User: The target is a xylose isomerase-like TIM barrel from the PVC group.

Target sequence: MGVAYFIVLEREIEGVDSFMDGKCLARATDSLDQVARDLGVCPLSDFFSIDPEHAADFLADEGVDSDNIELPALQQFSAEEGLTTVRALLGHSAGQTEGITDDLQECERLLNLAAKHGIKWHFEVDY

Starting antibody Fv, numbered sequentially along each chain: VH: QVQLVQSGAEVKKPGASVKVSCKAFGYTFTKYLIHWVRQAPGQGLEWVGWINPEIGLTNYAQKFQGRVTMTRDTSISTAYMELSRLRSDDTAVYYCAREDLKLDALDIWGQGTMVTVSS VL: DIQMTQSPSSVSASVGDRVTIACRASESIRKNLNWYQQRPGKAPQLLIYAASSLQSGVPSRFSGSGSGTDFTLTINSLQPEDFATYYCQQSTTTSWTFGGGTKLEIK

Computed backbone of the complex, before any changes:
Amino acid sequence: MGVAYFIVLEREIEGVDSFMDGKCLARATDSLDQVARDLGVCPLSDFFSIDPEHAADFLADEGVDSDNIELPALQQFSAEEGLTTVRALLGHSAGQTEGITDDLQECERLLNLAAKHGIKWHFEVDY
Amino acid sequence: QVQLVQSGAEVKKPGASVKVSCKAFGYTFTKYLIHWVRQAPGQGLEWVGWINPEIGLTNYAQKFQGRVTMTRDTSISTAYMELSRLRSDDTAVYYCAREDLKLDALDIWGQGTMVTVSS
Amino acid sequence: DIQMTQSPSSVSASVGDRVTIACRASESIRKNLNWYQQRPGKAPQLLIYAASSLQSGVPSRFSGSGSGTDFTLTINSLQPEDFATYYCQQSTTTSWTFGGGTKLEIK
Repeated sequence: MGVAYFIVLEREIEGVDSFMDGKCLARATDSLDQVARDLGVCPLSDFFSIDPEHAADFLADEGVDSDNIELPALQQFSAEEGLTTVRALLGHSAGQTEGITDDLQECERLLNLAAKHGIKWHFEVDY
Repeated sequence: QVQLVQSGAEVKKPGASVKVSCKAFGYTFTKYLIHWVRQAPGQGLEWVGWINPEIGLTNYAQKFQGRVTMTRDTSISTAYMELSRLRSDDTAVYYCAREDLKLDALDIWGQGTMVTVSS
Repeated sequence: DIQMTQSPSSVSASVGDRVTIACRASESIRKNLNWYQQRPGKAPQLLIYAASSLQSGVPSRFSGSGSGTDFTLTINSLQPEDFATYYCQQSTTTSWTFGGGTKLEIK
């Protein structure tokens, strides 16, 4: 399974590399979401959305004609909402596992930058 | 030449407010954050907060919430820090400093503005 | 807030000596740690960013190391201009904190 989560910013920050691995995070999503609910913070999967243009491209690559499908509107979230979850998970043993910690720390770095620029964001899945 | 030039020293009474300016030269003012850092006589550095000059977004250290206001005027490349309800322990040198986002560090500092609060 | 603790608070040394200054964070900050030098009566100047990267124009006798919670600034072969106060500072979150400083004095 080569699934990875990655952060998409609503606009680029000049000079910032937004690459992150995201594979450990994606593999652990179900357990981390439950931990987030237990901690009273927004689960990671609630930050998932997709740009309609990216969704149309993905469907075309899968051989699906999106002209007849109503694609959901893109959801964007504040960086502060994301940081609340990411920091809660980093403070919990589930977020302190090798690989997951690295992915969460990259999320934290990118979301800190987004917060400094008032930039909204969402997660996407890279298949 | 990249530099930050701050307004001159201020003497204030307890209960007053002070507004310090920080003018940027030699770079695109809106592309970098401006931080404010203070230093009481003989003491260490204390972070006050930052402003994003592009959008006016601010973030303050919890200690200063409700007493500090950071603003800017992008037409003259100038940042401002206003501290209200001054008390004697606000006596300090106030620095502005630029954050380089590639470094996540304060790479250019103003010369500092001494603010003295005395009865 | 993330607390930053520096030790020692002061150190006496001679020109040519090697000096090591420590900084500890209250929680992991990975490599998000900067070092500043402040000469008497002057504004601070950036020395090191990202724990170990030298800022442009900083002499190679300065080095930084560490990751997580424990960090070190090392000055090899002290020069007269190195007698100053040194501060560590964390940049992990959007709210920054400085260490208490380490004053390096001439013996």

Advisor: All structures and binding outcomes here are computed predictions, not laboratory measurements.

User: What does heavy Leu33Arg do in the first trial?

Advisor: Heavy Leu33, in CDR-H1, rests against target Lys116. With arginine, computed binding goes down sharply, and no reliable pose emerges. A positive charge beside that lysine is probably repelled. The starting design remains the template, the best so far, on which each trial builds.

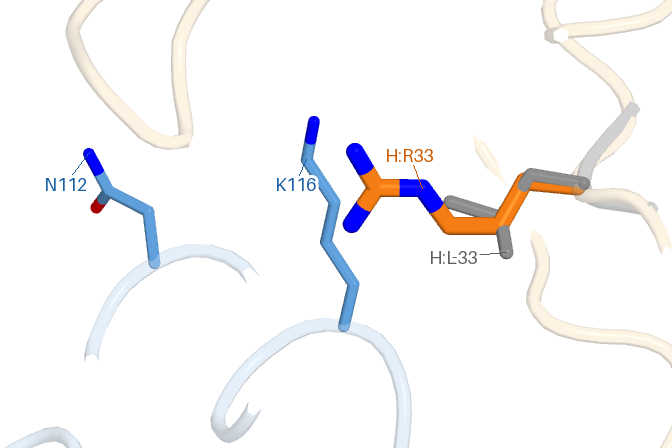
Heavy Leu33Arg near target Asn112 and Lys116, with the old side chain gray, the new one orange and target residues blue. These views use one predicted model apiece and draw its polar contacts as dashes; the text goes by what most predictions agree on, which may be fewer bonds.

User: What about heavy Leu57Arg?

Advisor: This CDR-H2 leucine just grazes target Ala115, Lys116 and Gly118. The variant ranks worse. Its placement is uncertain, but a long, positive side chain may sit poorly so near Lys116.

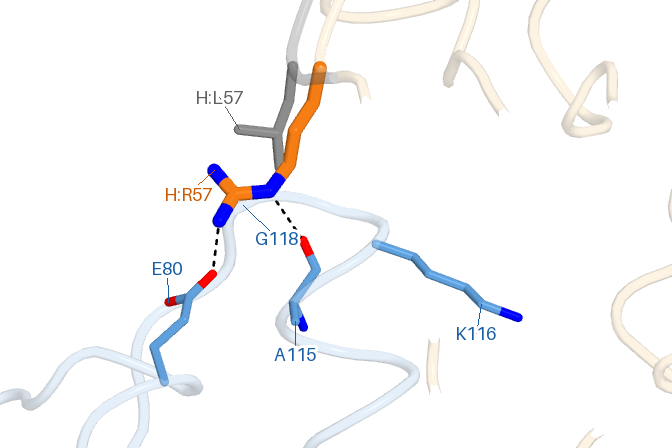
Heavy Leu57Arg with target Glu80, Ala115, Lys116 and Gly118.

User: How does light Thr93His fare?

Advisor: Light Thr93, in CDR-L3, lies against target Arg87. Computed binding is essentially unchanged, so the template keeps threonine. Histidine hydrogen-bonds to Arg87 while heavy Leu101 loses its contact with target His117, and the effects may cancel.

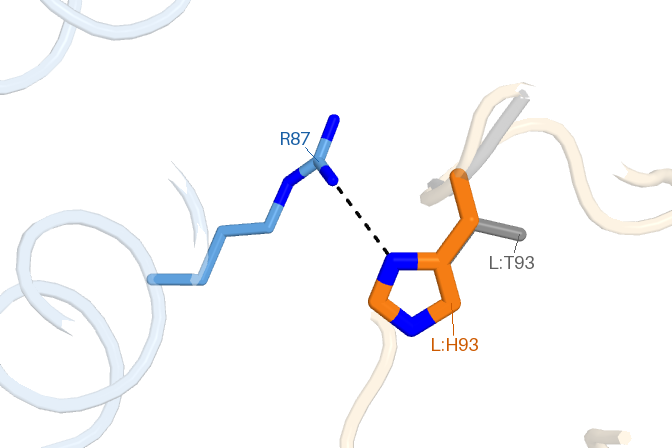
Light Thr93His beside target Arg87.

User: And heavy Leu57Gly?

Advisor: This removes the side chain that brushes target Ala115, Lys116 and Gly118. The result is a large predicted loss, with no dependable pose. Such faint contacts hardly explain it, though glycine may make CDR-H2 too flexible.

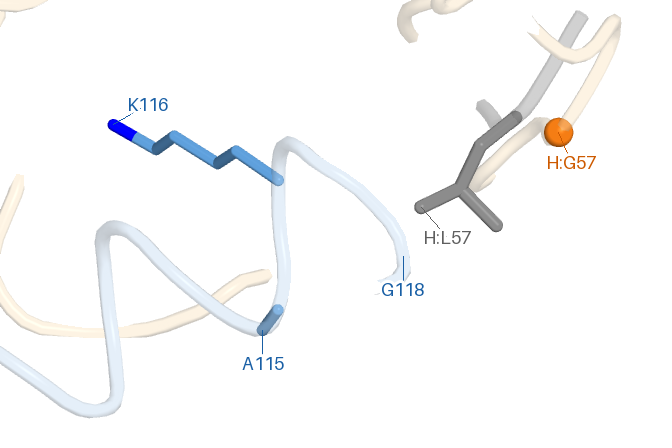
Heavy Leu57Gly near target Ala115, Lys116 and Gly118.

User: What happens with heavy Trp50Leu?

Advisor: Heavy Trp50, in CDR-H2, presses against target Lys116. Leucine underperforms badly in silico, and the complex cannot be modelled with confidence. An aromatic face can support both the hydrocarbon stem and the charge of a lysine, which leucine probably cannot match.

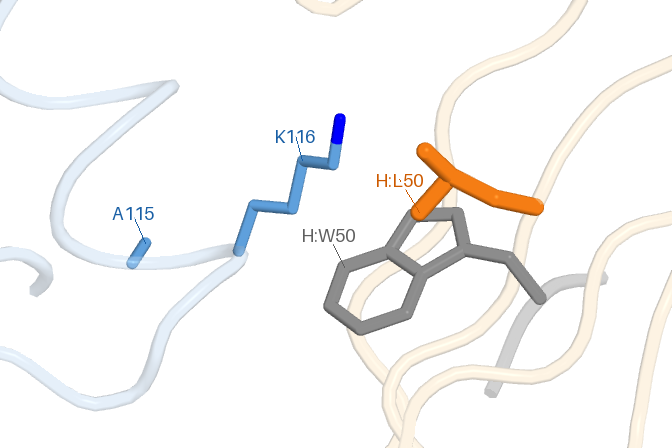
Heavy Trp50Leu beside target Ala115 and Lys116.

User: What does light Thr92Arg do?

Advisor: Light Thr92, in CDR-L3, hydrogen-bonds through its backbone to target Asn112. The variant ranks better and becomes the template. Arginine keeps that bond and lies along target Glu108, forming a salt bridge with it. This pairing seems to outweigh both the nearby positive charge of target Arg87 and the lost contact between heavy Leu101 and target His117.

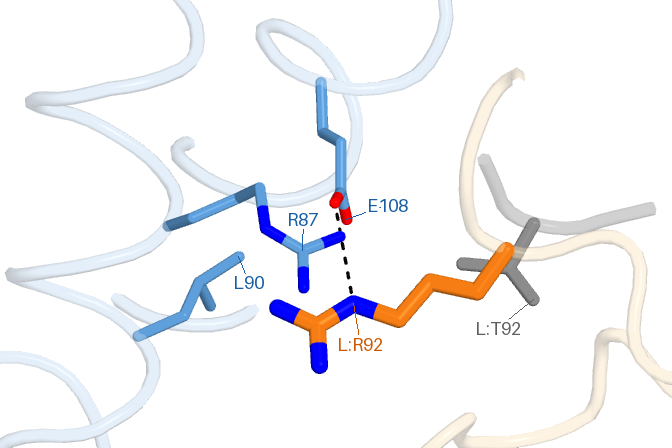
Light Thr92Arg among target Arg87, Leu90 and Glu108.

User: How about heavy Leu57Trp?

Advisor: In the new template, heavy Leu57 skims target Ala115 through Gly118. Computed binding goes far down, leaving no trustworthy pose. Since arginine, glycine and tryptophan all lose ground, the position may need a medium-sized nonpolar side chain.

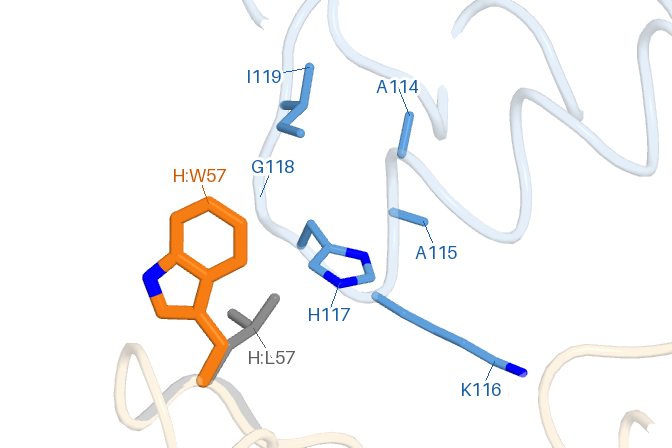
Heavy Leu57Trp along the target stretch from Ala114 to Ile119.

User: What comes of light Arg30Tyr + light Arg92Tyr?

Advisor: Light Arg30, in CDR-L1, touches and hydrogen-bonds to target Gln105, while light Arg92 engages target Glu108 and Asn112. The pair ranks worse. Light Tyr30 now meets target Leu90, and light Tyr92 leans on target Arg87 and Glu108. The salt bridge is gone, as is the contact of light Thr94 with Asn112. Lost polar bonds may be responsible, but this trial cannot separate the mutations.

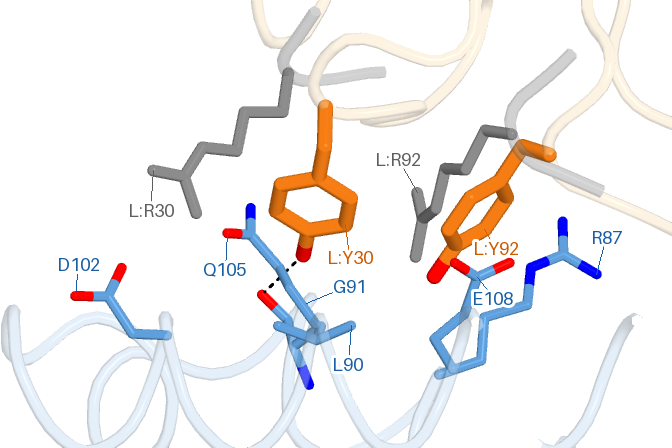
Light Arg30Tyr + light Arg92Tyr with target Arg87, Leu90, Gln105 and Glu108.

User: And heavy Leu33Tyr + light Arg92Leu?

Advisor: Heavy Leu33 contacts target Lys116, and light Arg92 pairs with target Glu108. Replacing both brings a large predicted loss, without a credible pose. Tyrosine may crowd the lysine, and leucine cannot form a salt bridge, so either could contribute.

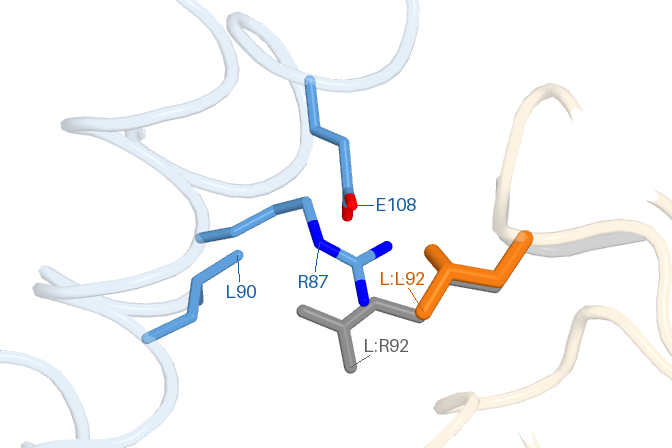
Light Arg92Leu near target Arg87, Leu90 and Glu108.

User: How does light Thr94Gln + light Trp96Glu compare?

Advisor: Both sit in CDR-L3, where Thr94 lies against target Asn112 and Lys116, and Trp96 only just reaches that lysine. The variant ranks far worse, and its pose is unresolved. An acid near lysine might look attractive, but the tryptophan may support the loop or the pairing of the heavy and light chains. The glutamine could also be at fault.

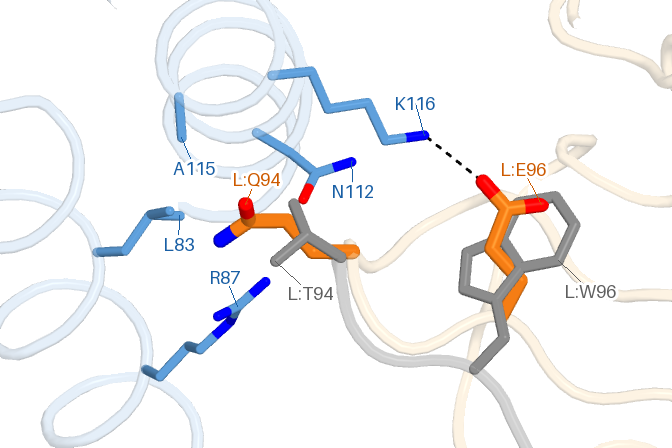
Light Thr94Gln + light Trp96Glu with target Leu83, Asn112, Ala115 and Lys116.

User: What does light Arg92Tyr do alone?

Advisor: It replaces the arginine that bonds to target Glu108 and Asn112. Computed binding goes down. Tyrosine settles against target Arg87, with a backbone hydrogen bond to it. Light Arg30 gains contact with target Leu90, while light Thr94 slips off Asn112. The new contacts apparently cannot replace the old bonds, which may also account for the earlier loss with both tyrosines.

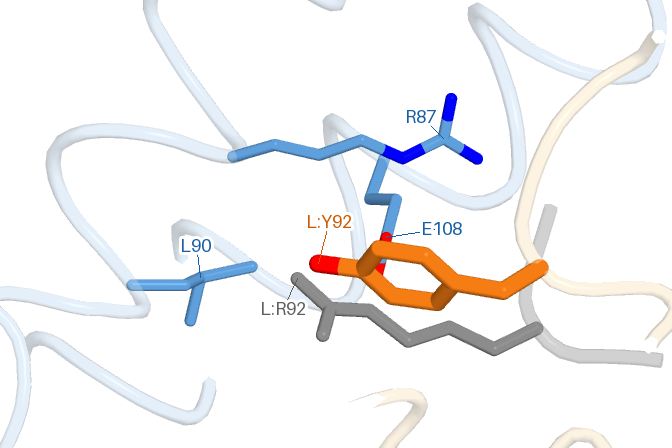
Light Arg92Tyr among target Arg87, Leu90 and Glu108.

User: What about heavy Lys31Asp + light Thr94Leu?

Advisor: Heavy Lys31, in CDR-H1, forms a salt bridge with target Glu14, and light Thr94 touches target Asn112 and Lys116. The pair gives a predicted gain, and both mutations enter the template. Heavy Asp31 makes no lasting contact, whereas light Leu94 keeps threonine's partners and adds target Ala115. Fuller nonpolar packing is a plausible reason, although neither mutation is tested alone.

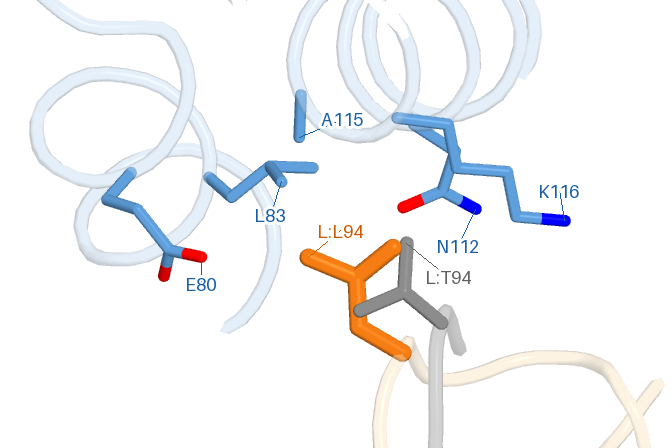
Light Thr94Leu near target Leu83, Asn112, Ala115 and Lys116.

User: What follows from heavy Glu99Met + light Arg30Lys?

Advisor: Heavy Glu99, in CDR-H3, makes a salt bridge with target Lys116. Light Arg30 now touches target Gln105 and pairs with target Glu108. This variant underperforms severely in silico and has no reliable pose. Depriving Lys116 of a countercharge is a likely cause, but the shorter side chain at light position 30 may matter too.

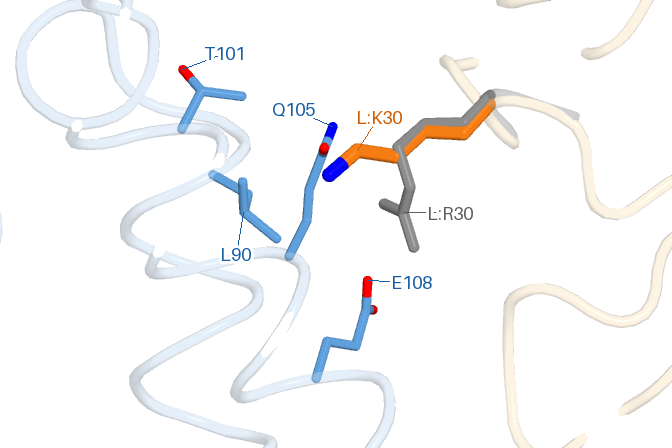
Light Arg30Lys with target Leu90, Thr101, Gln105 and Glu108.

User: And heavy Trp50Tyr + light Arg30Phe?

Advisor: Heavy Trp50 flanks target Lys116, and light Arg30 contacts target Gln105 and Glu108. Computed binding goes up, making this the template. Heavy Tyr50 stays against Lys116, joined by heavy Leu57, although light Leu94 loses target Ala115. Light Phe30 gives up the salt bridge and spreads across target Leu90, Thr101 and Gln105. That patch may prefer a nonpolar ring, but the gain belongs to the pair.

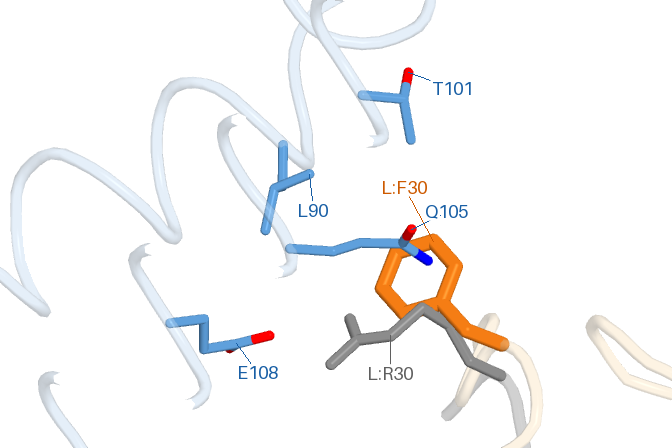
Light Arg30Phe with target Leu90, Thr101, Gln105 and Glu108.

User: How does light Leu94Asp fare?

Advisor: Light Leu94 nestles against target Asn112 and Lys116. Aspartate ranks much worse. It makes only glancing contact with target Arg87 and Lys116, and light Phe30 loses target Thr101. Despite the positive charges nearby, this position seems to need nonpolar bulk more than a short acid, which is costly to take out of water.

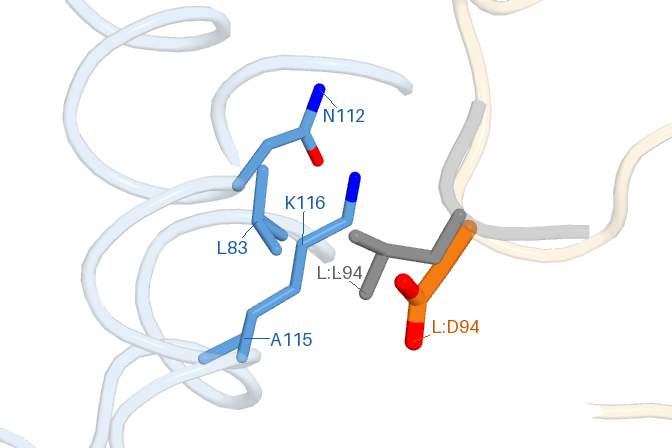
Light Leu94Asp near target Leu83, Asn112, Ala115 and Lys116.

User: What happens with light Phe30Lys?

Advisor: Light Phe30 covers target Leu90, Thr101 and Gln105. The predicted loss is large. Lysine scarcely reaches Gln105. Although light Leu94 regains target Ala115, heavy Ile55, Leu57 and Leu101 lose their respective contacts with target His117, Lys116 and Leu113. The ring may therefore help seat the whole Fv.

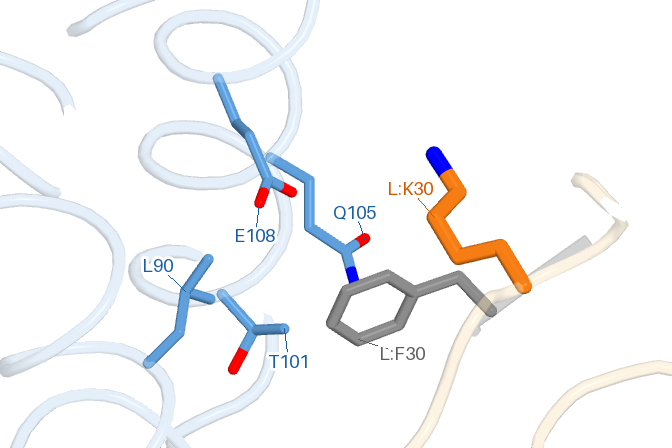
Light Phe30Lys beside target Leu90, Thr101, Gln105 and Glu108.

User: What about heavy Tyr50Phe + light Leu94Val?

Advisor: Both residues touch target Lys116, and the leucine also meets target Asn112. The pair underperforms in silico, so the template stands. Phenylalanine and valine keep the same partners, so the contacts do not explain the drop. The missing hydroxyl or valine's shorter reach might loosen the fit.

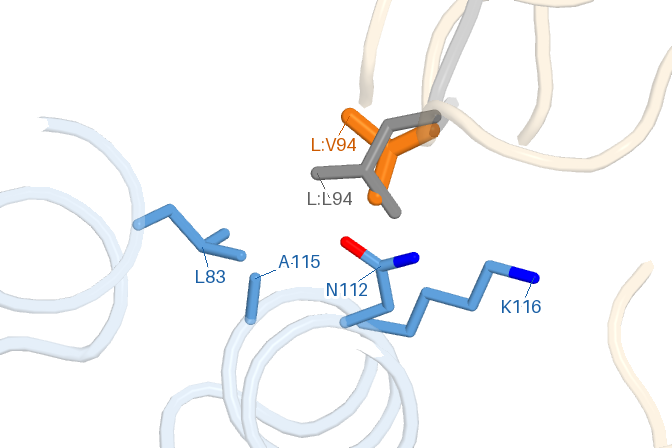
Light Leu94Val with target Leu83, Asn112, Ala115 and Lys116.

User: Which design ranks best overall?

Advisor: It is the one carrying heavy Lys31Asp + heavy Trp50Tyr + light Arg30Phe + light Thr92Arg + light Thr94Leu. It ranks far better than the start, and its interface is predicted with moderate confidence.

Its sequence is: VH: QVQLVQSGAEVKKPGASVKVSCKAFGYTFTDYLIHWVRQAPGQGLEWVGYINPEIGLTNYAQKFQGRVTMTRDTSISTAYMELSRLRSDDTAVYYCAREDLKLDALDIWGQGTMVTVSS VL: DIQMTQSPSSVSASVGDRVTIACRASESIFKNLNWYQQRPGKAPQLLIYAASSLQSGVPSRFSGSGSGTDFTLTINSLQPEDFATYYCQQSRTLSWTFGGGTKLEIK

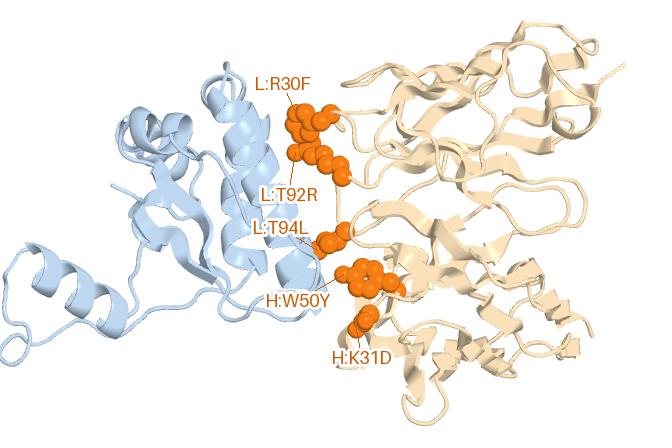
The whole final complex, with the target pale blue, the binder pale orange and side chains that differ from the start as orange spheres.

User: What does this target want from a binder?

Advisor: The predictions favor enclosing target Lys116 with nonpolar side chains and neutralizing its charge. Heavy Leu33, heavy Leu57, light Leu94 and an aromatic ring at heavy position 50, tyrosine in the best design, supply the packing. Heavy Glu99 and Asp104 supply salt bridges, and heavy Asn52 hydrogen-bonds to the lysine's backbone. Next door, heavy Ile55 and Leu101 cover target His117. Heavy Asn52, Ile55, Leu101 and Asp104 are never mutated, so their roles rest on the modelled structure alone.

On the light chain, the predictions also favor Arg92 opposite target Glu108, and Phe30 over target Leu90, Thr101 and Gln105. Not every salt bridge needs keeping, since the best design does without the one to target Glu14.

They disfavor arginine at heavy positions 33 and 57, glycine or tryptophan at heavy 57, leucine at heavy 50, lysine at light 30, tyrosine at light 92 and aspartate at light 94. Replacing heavy Glu99 or light Trp96 also looks risky, though that evidence comes only from paired mutations.